The target is a type II toxin-antitoxin system HicB family antitoxin from Rhodospirillales.

Target sequence: MMEYKGYKAQIDFDNDAGVFVGEVINTHDGITFTGRSVDELRESFRRAVDDYLDLSCDMGGDGEQPFSGRLSIRINPILHRAIADCAAREGKSLSAWIADCLGRAAGVAKVKAS

Starting binder sequence: MKRLRKKLYFFSGQLYSIREAIVQIERVLGKPEESKVFQRALRLASSLEKKIEEIEREMEEEEERN

In silico complex, binder last:
Amino acid sequence: MMEYKGYKAQIDFDNDAGVFVGEVINTHDGITFTGRSVDELRESFRRAVDDYLDLSCDMGGDGEQPFSGRLSIRINPILHRAIADCAAREGKSLSAWIADCLGRAAGVAKVKAS
Amino acid sequence: MKRLRKKLYFFSGQLYSIREAIVQIERVLGKPEESKVFQRALRLASSLEKKIEEIEREMEEEEERN
């Protein structure tokens, strides 16, 4: 997985056609890029990210921050105890159990945590 | 309006790039529909087209407010 300025991209390559297709996976807007070589792909990735940041800067802010995968939530203490117990019964860390549940609820199966 | 035009150029450039990849795959593969990369490129193009339509609608609405 390629990374640049906190943006993470998933890459696919079609060997017969000789083309890469990349997608940034940790932004709301979705960013895509392509290339016919590794060097071209890297340049396209960096350019797409830099252009996106420049676009966001013109809106008078720091630009849209990438989805880091880090989340801070506040929940009822009784619920906290209940999910900790569920995770323990399944032999999972609390974080892993929560991630699995959220993935199912959001319709995202088998997403590997970063 | 300047912000919306920059968004349009940005996503239009991405759409152009992904469409070039689609054409390349179609040109080379006898059965492009079986390629995972081709299927992903089609989905990305569709998503970008919808994004551009949204931006164009916002631009029209801003013009109509006058």
């Amino acid at each position: 997985m390629m990374e640049y300025k906190g943006y993470k991209a998933q890459i696919d390559f079609d060997n017969d056609a000789g083309v890469f297709v990349g997608e940034v996976i940790n932004t709301h807007d979705g960013i895509t890029f392509t290339g016919r070589s590794v060097d071209e792909l890297r340049e396209s990735f960096r350019r797409a990210v830099d252009d996106y940041l420049d676009l966001s800067c013109d809106m008078g802010g720091d630009g849209e921050q990438p989805f880091s995968g880090r989340l801070s939530i506040r929940i009822n203490p009784i619920l906290h105890r209940a999910i900790a117990d569920c995770a323990a019964r399944e032999g999972k860390s609390l974080s892993a159990w929560i991630a699995d549940c959220l993935g199912r609820a959001a319709g995202v199966a088998k997403v590997k945590a970063s | 309006m300047k912000r919306l035009r920059k968004k349009l150029y940005f996503f239009s450039g991405q759409l152009y790039s992904i469409r070039e990849a689609i054409v390349q795959i179609e040109r080379v593969l006898g059965k492009p529909e079986e390629s995972k990369v081709f299927q992903r490129a089609l989905r990305l193009a569709s998503s970008l087209e919808k994004k551009i339509e949204e931006i164009e609608r916002e631009m029209e609405e801003e013009e109509e407010r006058n």

Every structure and every effect on binding described here is a computed prediction rather than a measurement.

The first step puts arginine in place of the binder's Lys36 and tyrosine in place of Phe38. The pair is predicted to stabilize the complex, and this design becomes the current lead. Lys36 had no lasting partner, whereas Arg36 forms a salt bridge with target Asp12. Position 38 stays out of the interface, so the new bridge is the likelier cause.

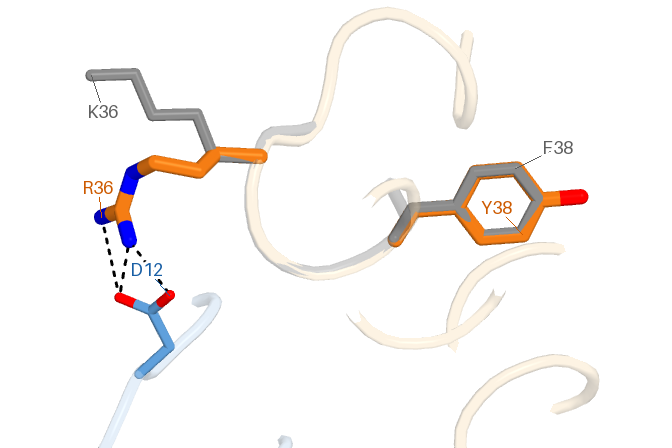
Arginine in place of Lys36 and tyrosine in place of Phe38, with target Asp12; old side chains are gray, new ones orange and target residues blue. These views use one predicted model apiece and draw its polar contacts as dashes; the description keeps to bonds found in a majority of the models.

Next come arginine in place of Leu29 and alanine in place of Val37, a predicted gain that is carried forward. In the binder's loop, Leu29 rested against target Asp16 and Ala17; Arg29 instead pairs its charge with target Asp14 and Asp16. On helix 2, Ala37 keeps valine's contacts with target Asp12 and Asp14 but leaves Phe13 and Val21. Better charge matching, reduced bulk or both may help.

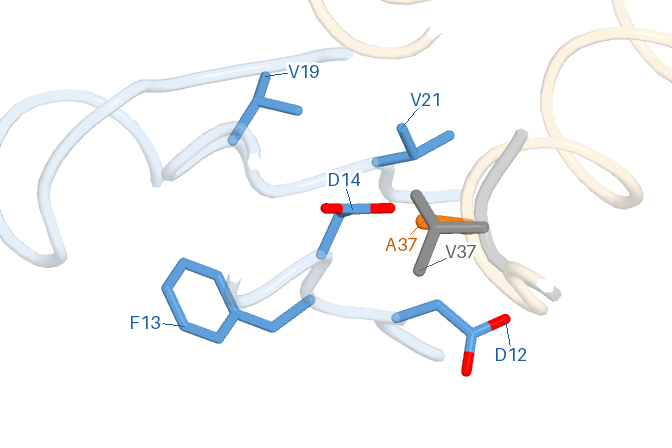
Alanine in place of Val37, with target Asp12, Phe13, Asp14 and Val21.

Leucine in place of Arg29, lysine in place of Arg36 and valine in place of Ala37 are predicted to destabilize the complex greatly, so the current lead stands. These reversals remove salt bridges to target Asp12, Asp14 and Asp16. Valine regains its wider packing, which evidently does not compensate.

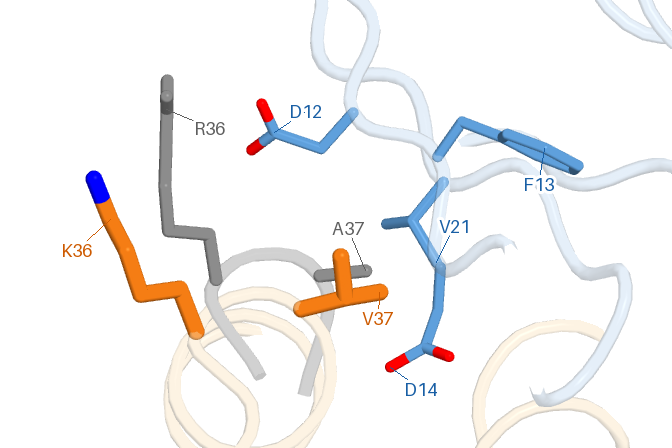
Valine in place of Ala37 and lysine in place of Arg36, with target Asp12, Phe13, Asp14 and Val21.

Glutamine in place of Arg40, with tyrosine in place of Leu48, gives a large predicted loss and is dropped. Arg40 bridged target Asp12 and Glu23 while lying against Val21; the uncharged glutamine only hydrogen-bonds to Glu23. Tyr48 gains a hydrogen bond to the backbone of target Thr32. Lost charge pairing is a plausible cause, though tyrosine's bulk may contribute.

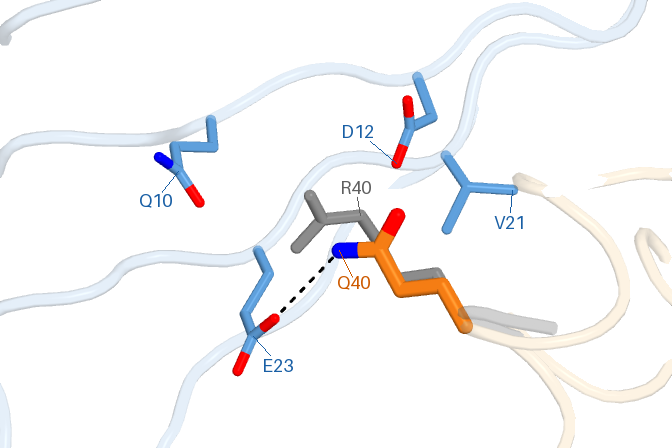
Glutamine in place of Arg40, with target Asp12, Val21 and Glu23.

With alanine in place of Ile18 and glycine in place of Arg36, the binder is predicted to bind more weakly, and neither edit is kept. Ile18 only grazed target Val21 and Thr34, and alanine just brushes Thr32. Glycine gives up the salt bridge to target Asp12 and may also loosen helix 2.

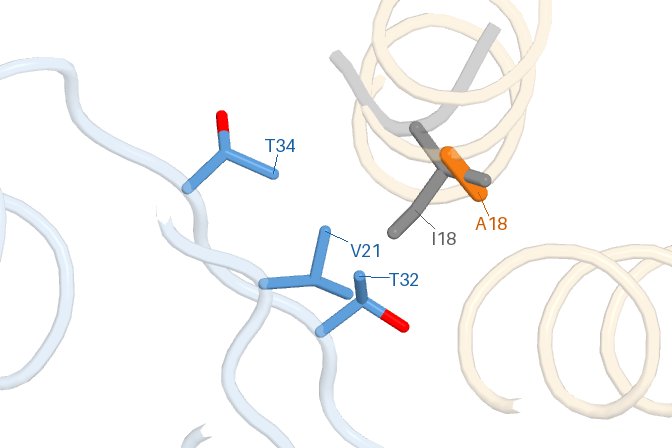
Alanine in place of Ile18, with target Val21, Thr32 and Thr34.

Leucine in place of Gln24 and glutamate in place of Lys31 are predicted to be neutral, leaving the current lead unchanged. Gln24 skimmed the target's Ala17 and Arg36, while leucine settles against the target's Val19 and Arg36, to no apparent benefit. Binder position 31, in the loop, has no stable partner with either charge.

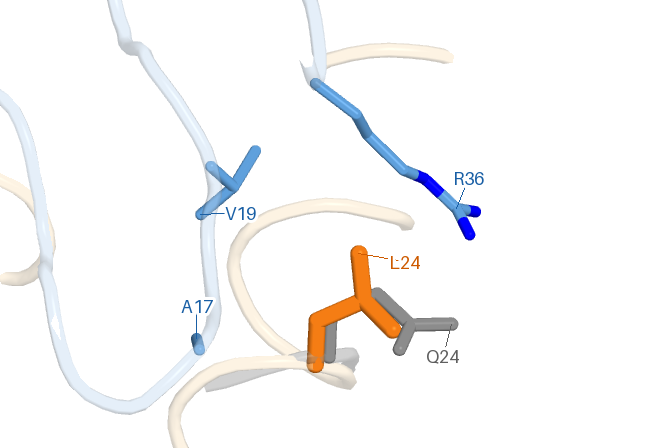
Leucine in place of Gln24, with target Ala17, Val19 and Arg36.

Leucine in place of Gln24 returns, now with arginine in place of Lys50. Predicted binding is essentially unchanged, and the pair is set aside. Leucine again meets the target's Val19 and Arg36, while the edit at position 50 conserves charge outside the interface.

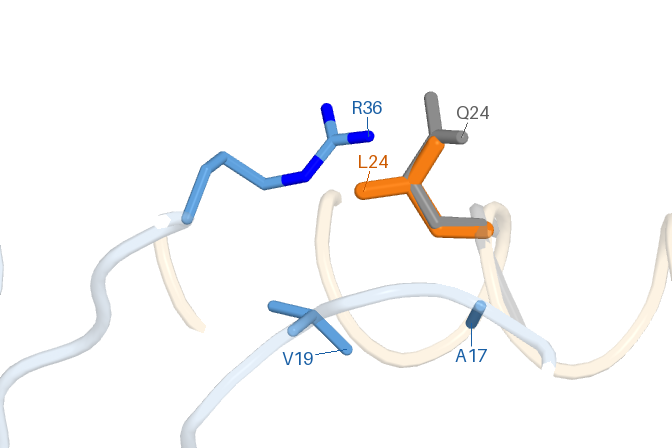
Target Ala17, Val19 and Arg36, shown with leucine in place of binder Gln24.

Methionine in place of Ser47 and arginine in place of Glu60 bring neither a predicted gain nor a loss, and are not retained. The longer methionine reaches target Gly30, but this loop contact seems to add little. Binder position 60 engages nothing before or after.

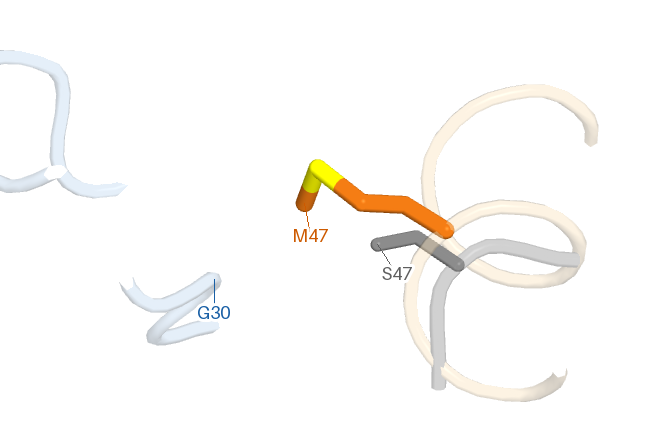
Methionine in place of Ser47, with target Gly30.

The next step combines methionine in place of Ile18, glutamate in place of Lys31 and arginine in place of Gln39. It is predicted to be beneficial and becomes the current lead. Where isoleucine made glancing contact, flexible Met18 lies across Val21, Thr32 and Thr34 on the target's strands. The other edited residues have no consistent target partner, so this closer fit is the likeliest explanation, though it is not tested alone.

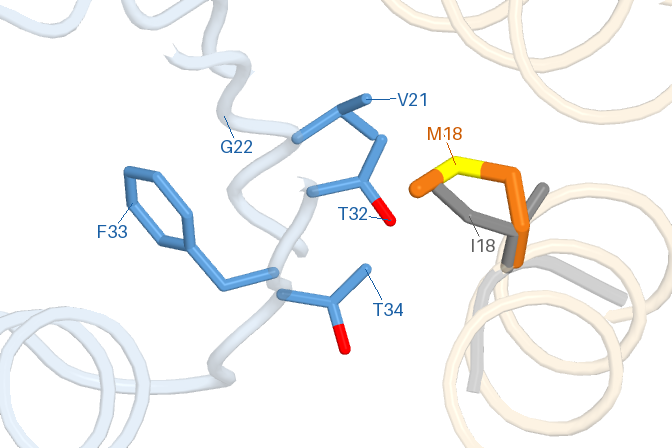
Methionine in place of Ile18, with target Val21, Thr32 and Thr34.

Aspartate in place of Ser17 and glutamate in place of Leu48 are predicted to be neutral and are left behind. Position 17 still hardly reaches target Thr34. Glu48 hydrogen-bonds to target Thr32, which leucine merely brushed, but the cost of stripping water from a carboxylate may cancel the benefit.

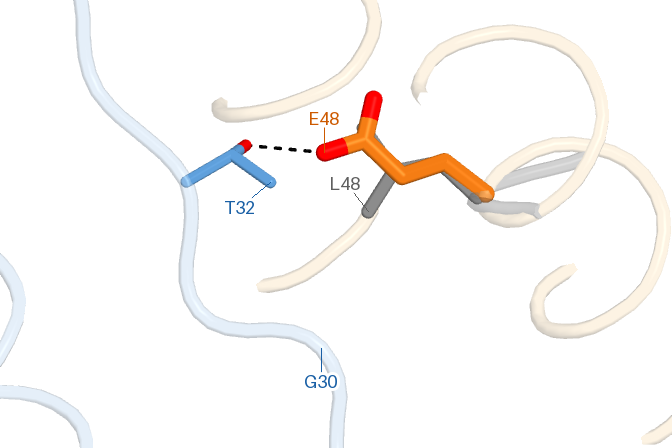
Glutamate in place of Leu48, with target Gly30 and Thr32.

Alanine in place of both Gln24 and Ser46 leaves predicted binding about the same, so the current lead stays. Position 24 remains at the fringe of the target's Ala17 and Arg36, and binder position 46 is off the interface. Neither original side chain appears to contribute much.

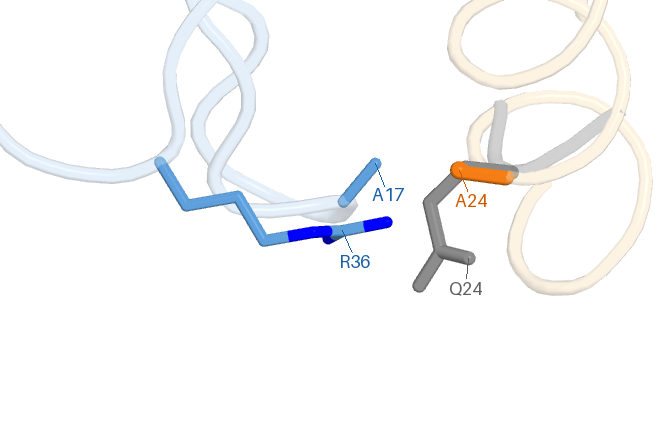
Alanine in place of Gln24, with target Ala17 and Arg36.

Glutamate in place of both Gln14 and Ala21, with isoleucine in place of Ala37, is predicted to be strongly deleterious and is discarded. Glu14 preserves glutamine's contacts, and Glu21 even gains a salt bridge to the target's Arg36. Ile37 reaches target Phe13, while binder Ile25, Arg36 and Arg40 lose their packing on target Asp14, Asp12 and Val21, respectively. Crowding at position 37 could be responsible, as could extra negative charge facing an acidic target.

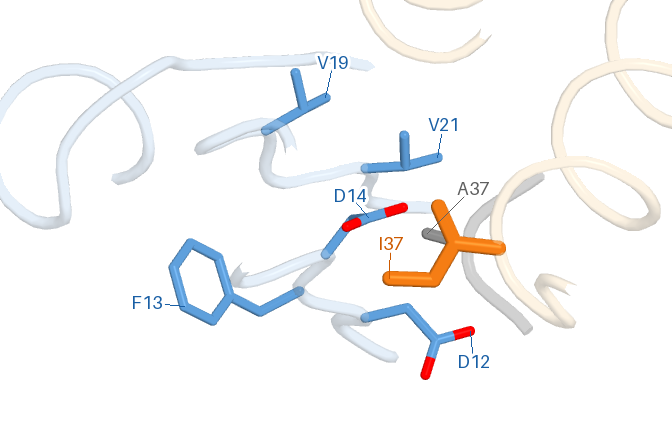
Isoleucine in place of Ala37, with target Asp12, Phe13, Asp14 and Val21.

Glutamine in place of Ser17 and leucine in place of Gln24 make no appreciable predicted difference and are not adopted. Gln17 only skims target Thr32, Phe33 and Thr34. Leucine finds the target's Val19 and Arg36 as before, while binder Met18 slips off target Thr32.

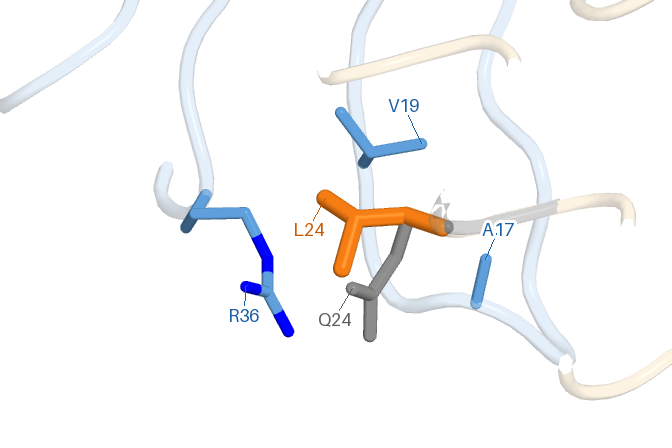
Leucine in place of Gln24, alongside target Ala17, Val19 and Arg36.

Phenylalanine in place of Gln14 and threonine in place of Met18 are predicted to destabilize the complex, so the current lead holds. The ring touches target Ile31 and Ala48 but cannot reproduce glutamine's hydrogen bond to the Thr32 backbone. Thr18 hydrogen-bonds to target Thr32 yet forfeits methionine's broad packing. Either sacrifice could explain the result.

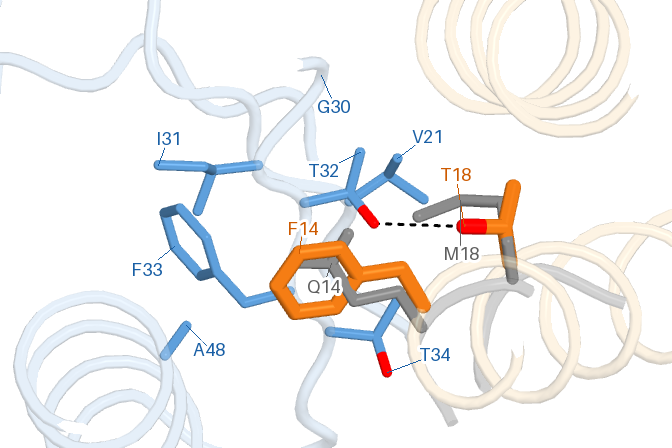
Phenylalanine in place of Gln14 and threonine in place of Met18, with target Val21, Ile31, Thr32, Thr34 and Ala48.

Leucine in place of Ala37 and serine in place of Leu48 produce a predicted loss and are not kept. Leu37 extends to target Phe13, and nearby contacts suffer, including the hydrogen bond from binder Ser35 to target Asp14. Ser48 surrenders only faint contacts with target Gly30 and Thr32, making bulk at position 37 the stronger suspect.

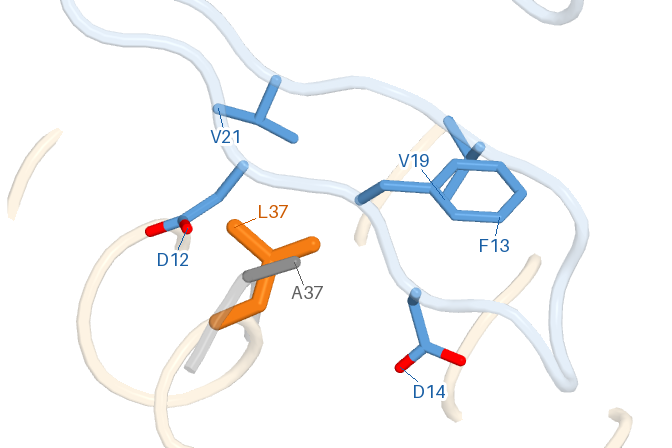
Leucine in place of Ala37, with target Asp12, Phe13, Asp14 and Val21.

A design with methionine in place of Phe11, serine in place of Arg36 and glutamine in place of Leu44 is predicted to bind more weakly and is passed over. Met11 loses the ring's contact with target Asp29, and Ser36 offers target Asp12 a hydrogen bond instead of a salt bridge. Gln44 keeps leucine's packing and adds a hydrogen bond to target Glu23. Binder Lys51 also loses its bridge to Asp29, so the blame cannot be assigned to one edit.

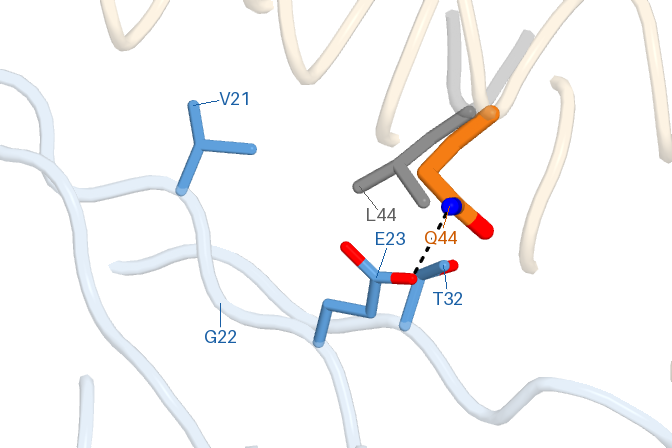
Glutamine in place of Leu44, with target Glu23 and Thr32.

Leucine in place of Arg3, arginine in place of Gln14 and glutamate in place of Ala37 are predicted to weaken binding greatly, and none is retained. Glu37 brings a negative charge close to target Asp14, a likely source of repulsion. Arg14 keeps the hydrogen bond to the target's backbone but stops packing against Ile31 and Thr32. Leu3 holds on to target Met59 and adds Asp58.

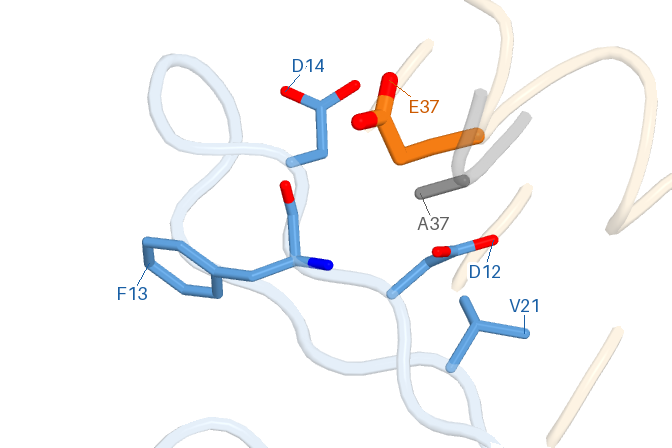
Glutamate in place of Ala37, with target Asp12, Phe13, Asp14 and Val21.

Asparagine in place of Gly13, leucine in place of Gln24 and glutamine in place of Arg39 are predicted to be neutral, and the current lead remains. Positions 13 and 39 have no regular partners, and leucine repeats its contacts with the target's Val19 and Arg36. That binder Arg39 can revert without evident cost supports Met18 as the source of the earlier gain.

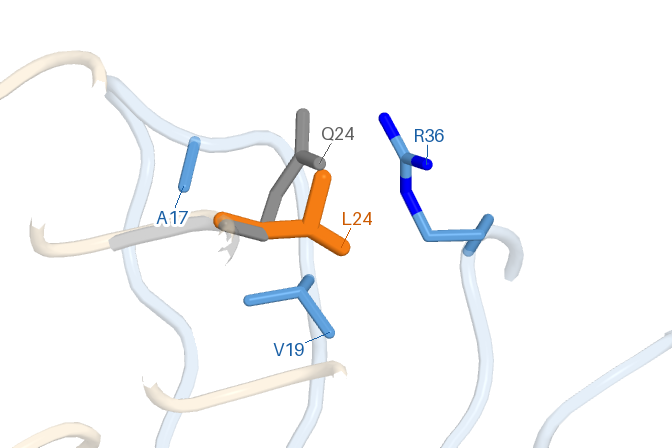
Leucine in place of Gln24, shown with target Ala17, Val19 and Arg36.

The best design overall carries Met18, Arg29, Glu31, Arg36, Ala37, Tyr38 and Arg39. It is predicted to bind far more tightly than the starting binder, through a confidently modelled interface.

Final binder sequence: MKRLRKKLYFFSGQLYSMREAIVQIERVRGEPEESRAYRRALRLASSLEKKIEEIEREMEEEEERN

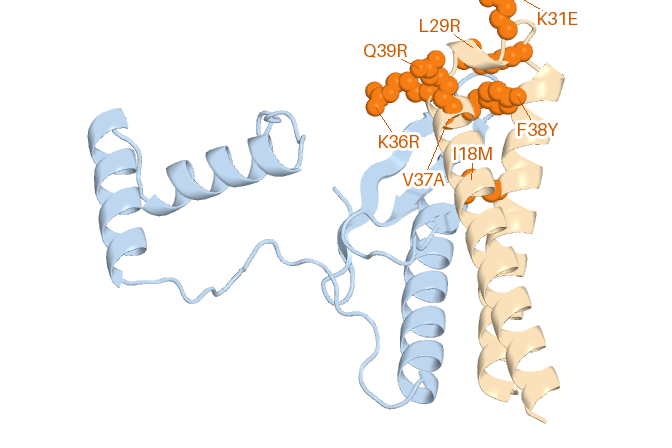
The whole final complex, with the target pale blue, the binder pale orange and side chains that differ from the start as orange spheres.

The predictions favor positive charge placed directly against this target's acidic residues. Binder Arg29 pairs with target Asp14 and Asp16, binder Arg36 with Asp12, and binder Arg40 with Asp12 and Glu23. Every step that removes one of these arginines is a predicted loss, although always alongside other edits. Binder Lys6, Arg43 and Lys51 also form salt bridges but are never varied.

On helix 1, the predictions favor a long, flexible, nonpolar side chain such as methionine at position 18, covering target Val21, Thr32 and Thr34. Position 14 suits glutamine, which both packs against the target and hydrogen-bonds to its Thr32 backbone. Binder Phe10 lies on the target's helix, and binder Ile25 and Val28 sit around target Ala17, though their importance is untested. On helix 2, position 37 appears to need a residue as small as alanine.

The changes to avoid, by these predictions, are bulk or negative charge at binder position 37, removal of the bridging arginines and, more tentatively, short side chains at position 18. Added contacts at binder positions 24 and 47 bring no predicted gain, so touching more of the target is not enough by itself.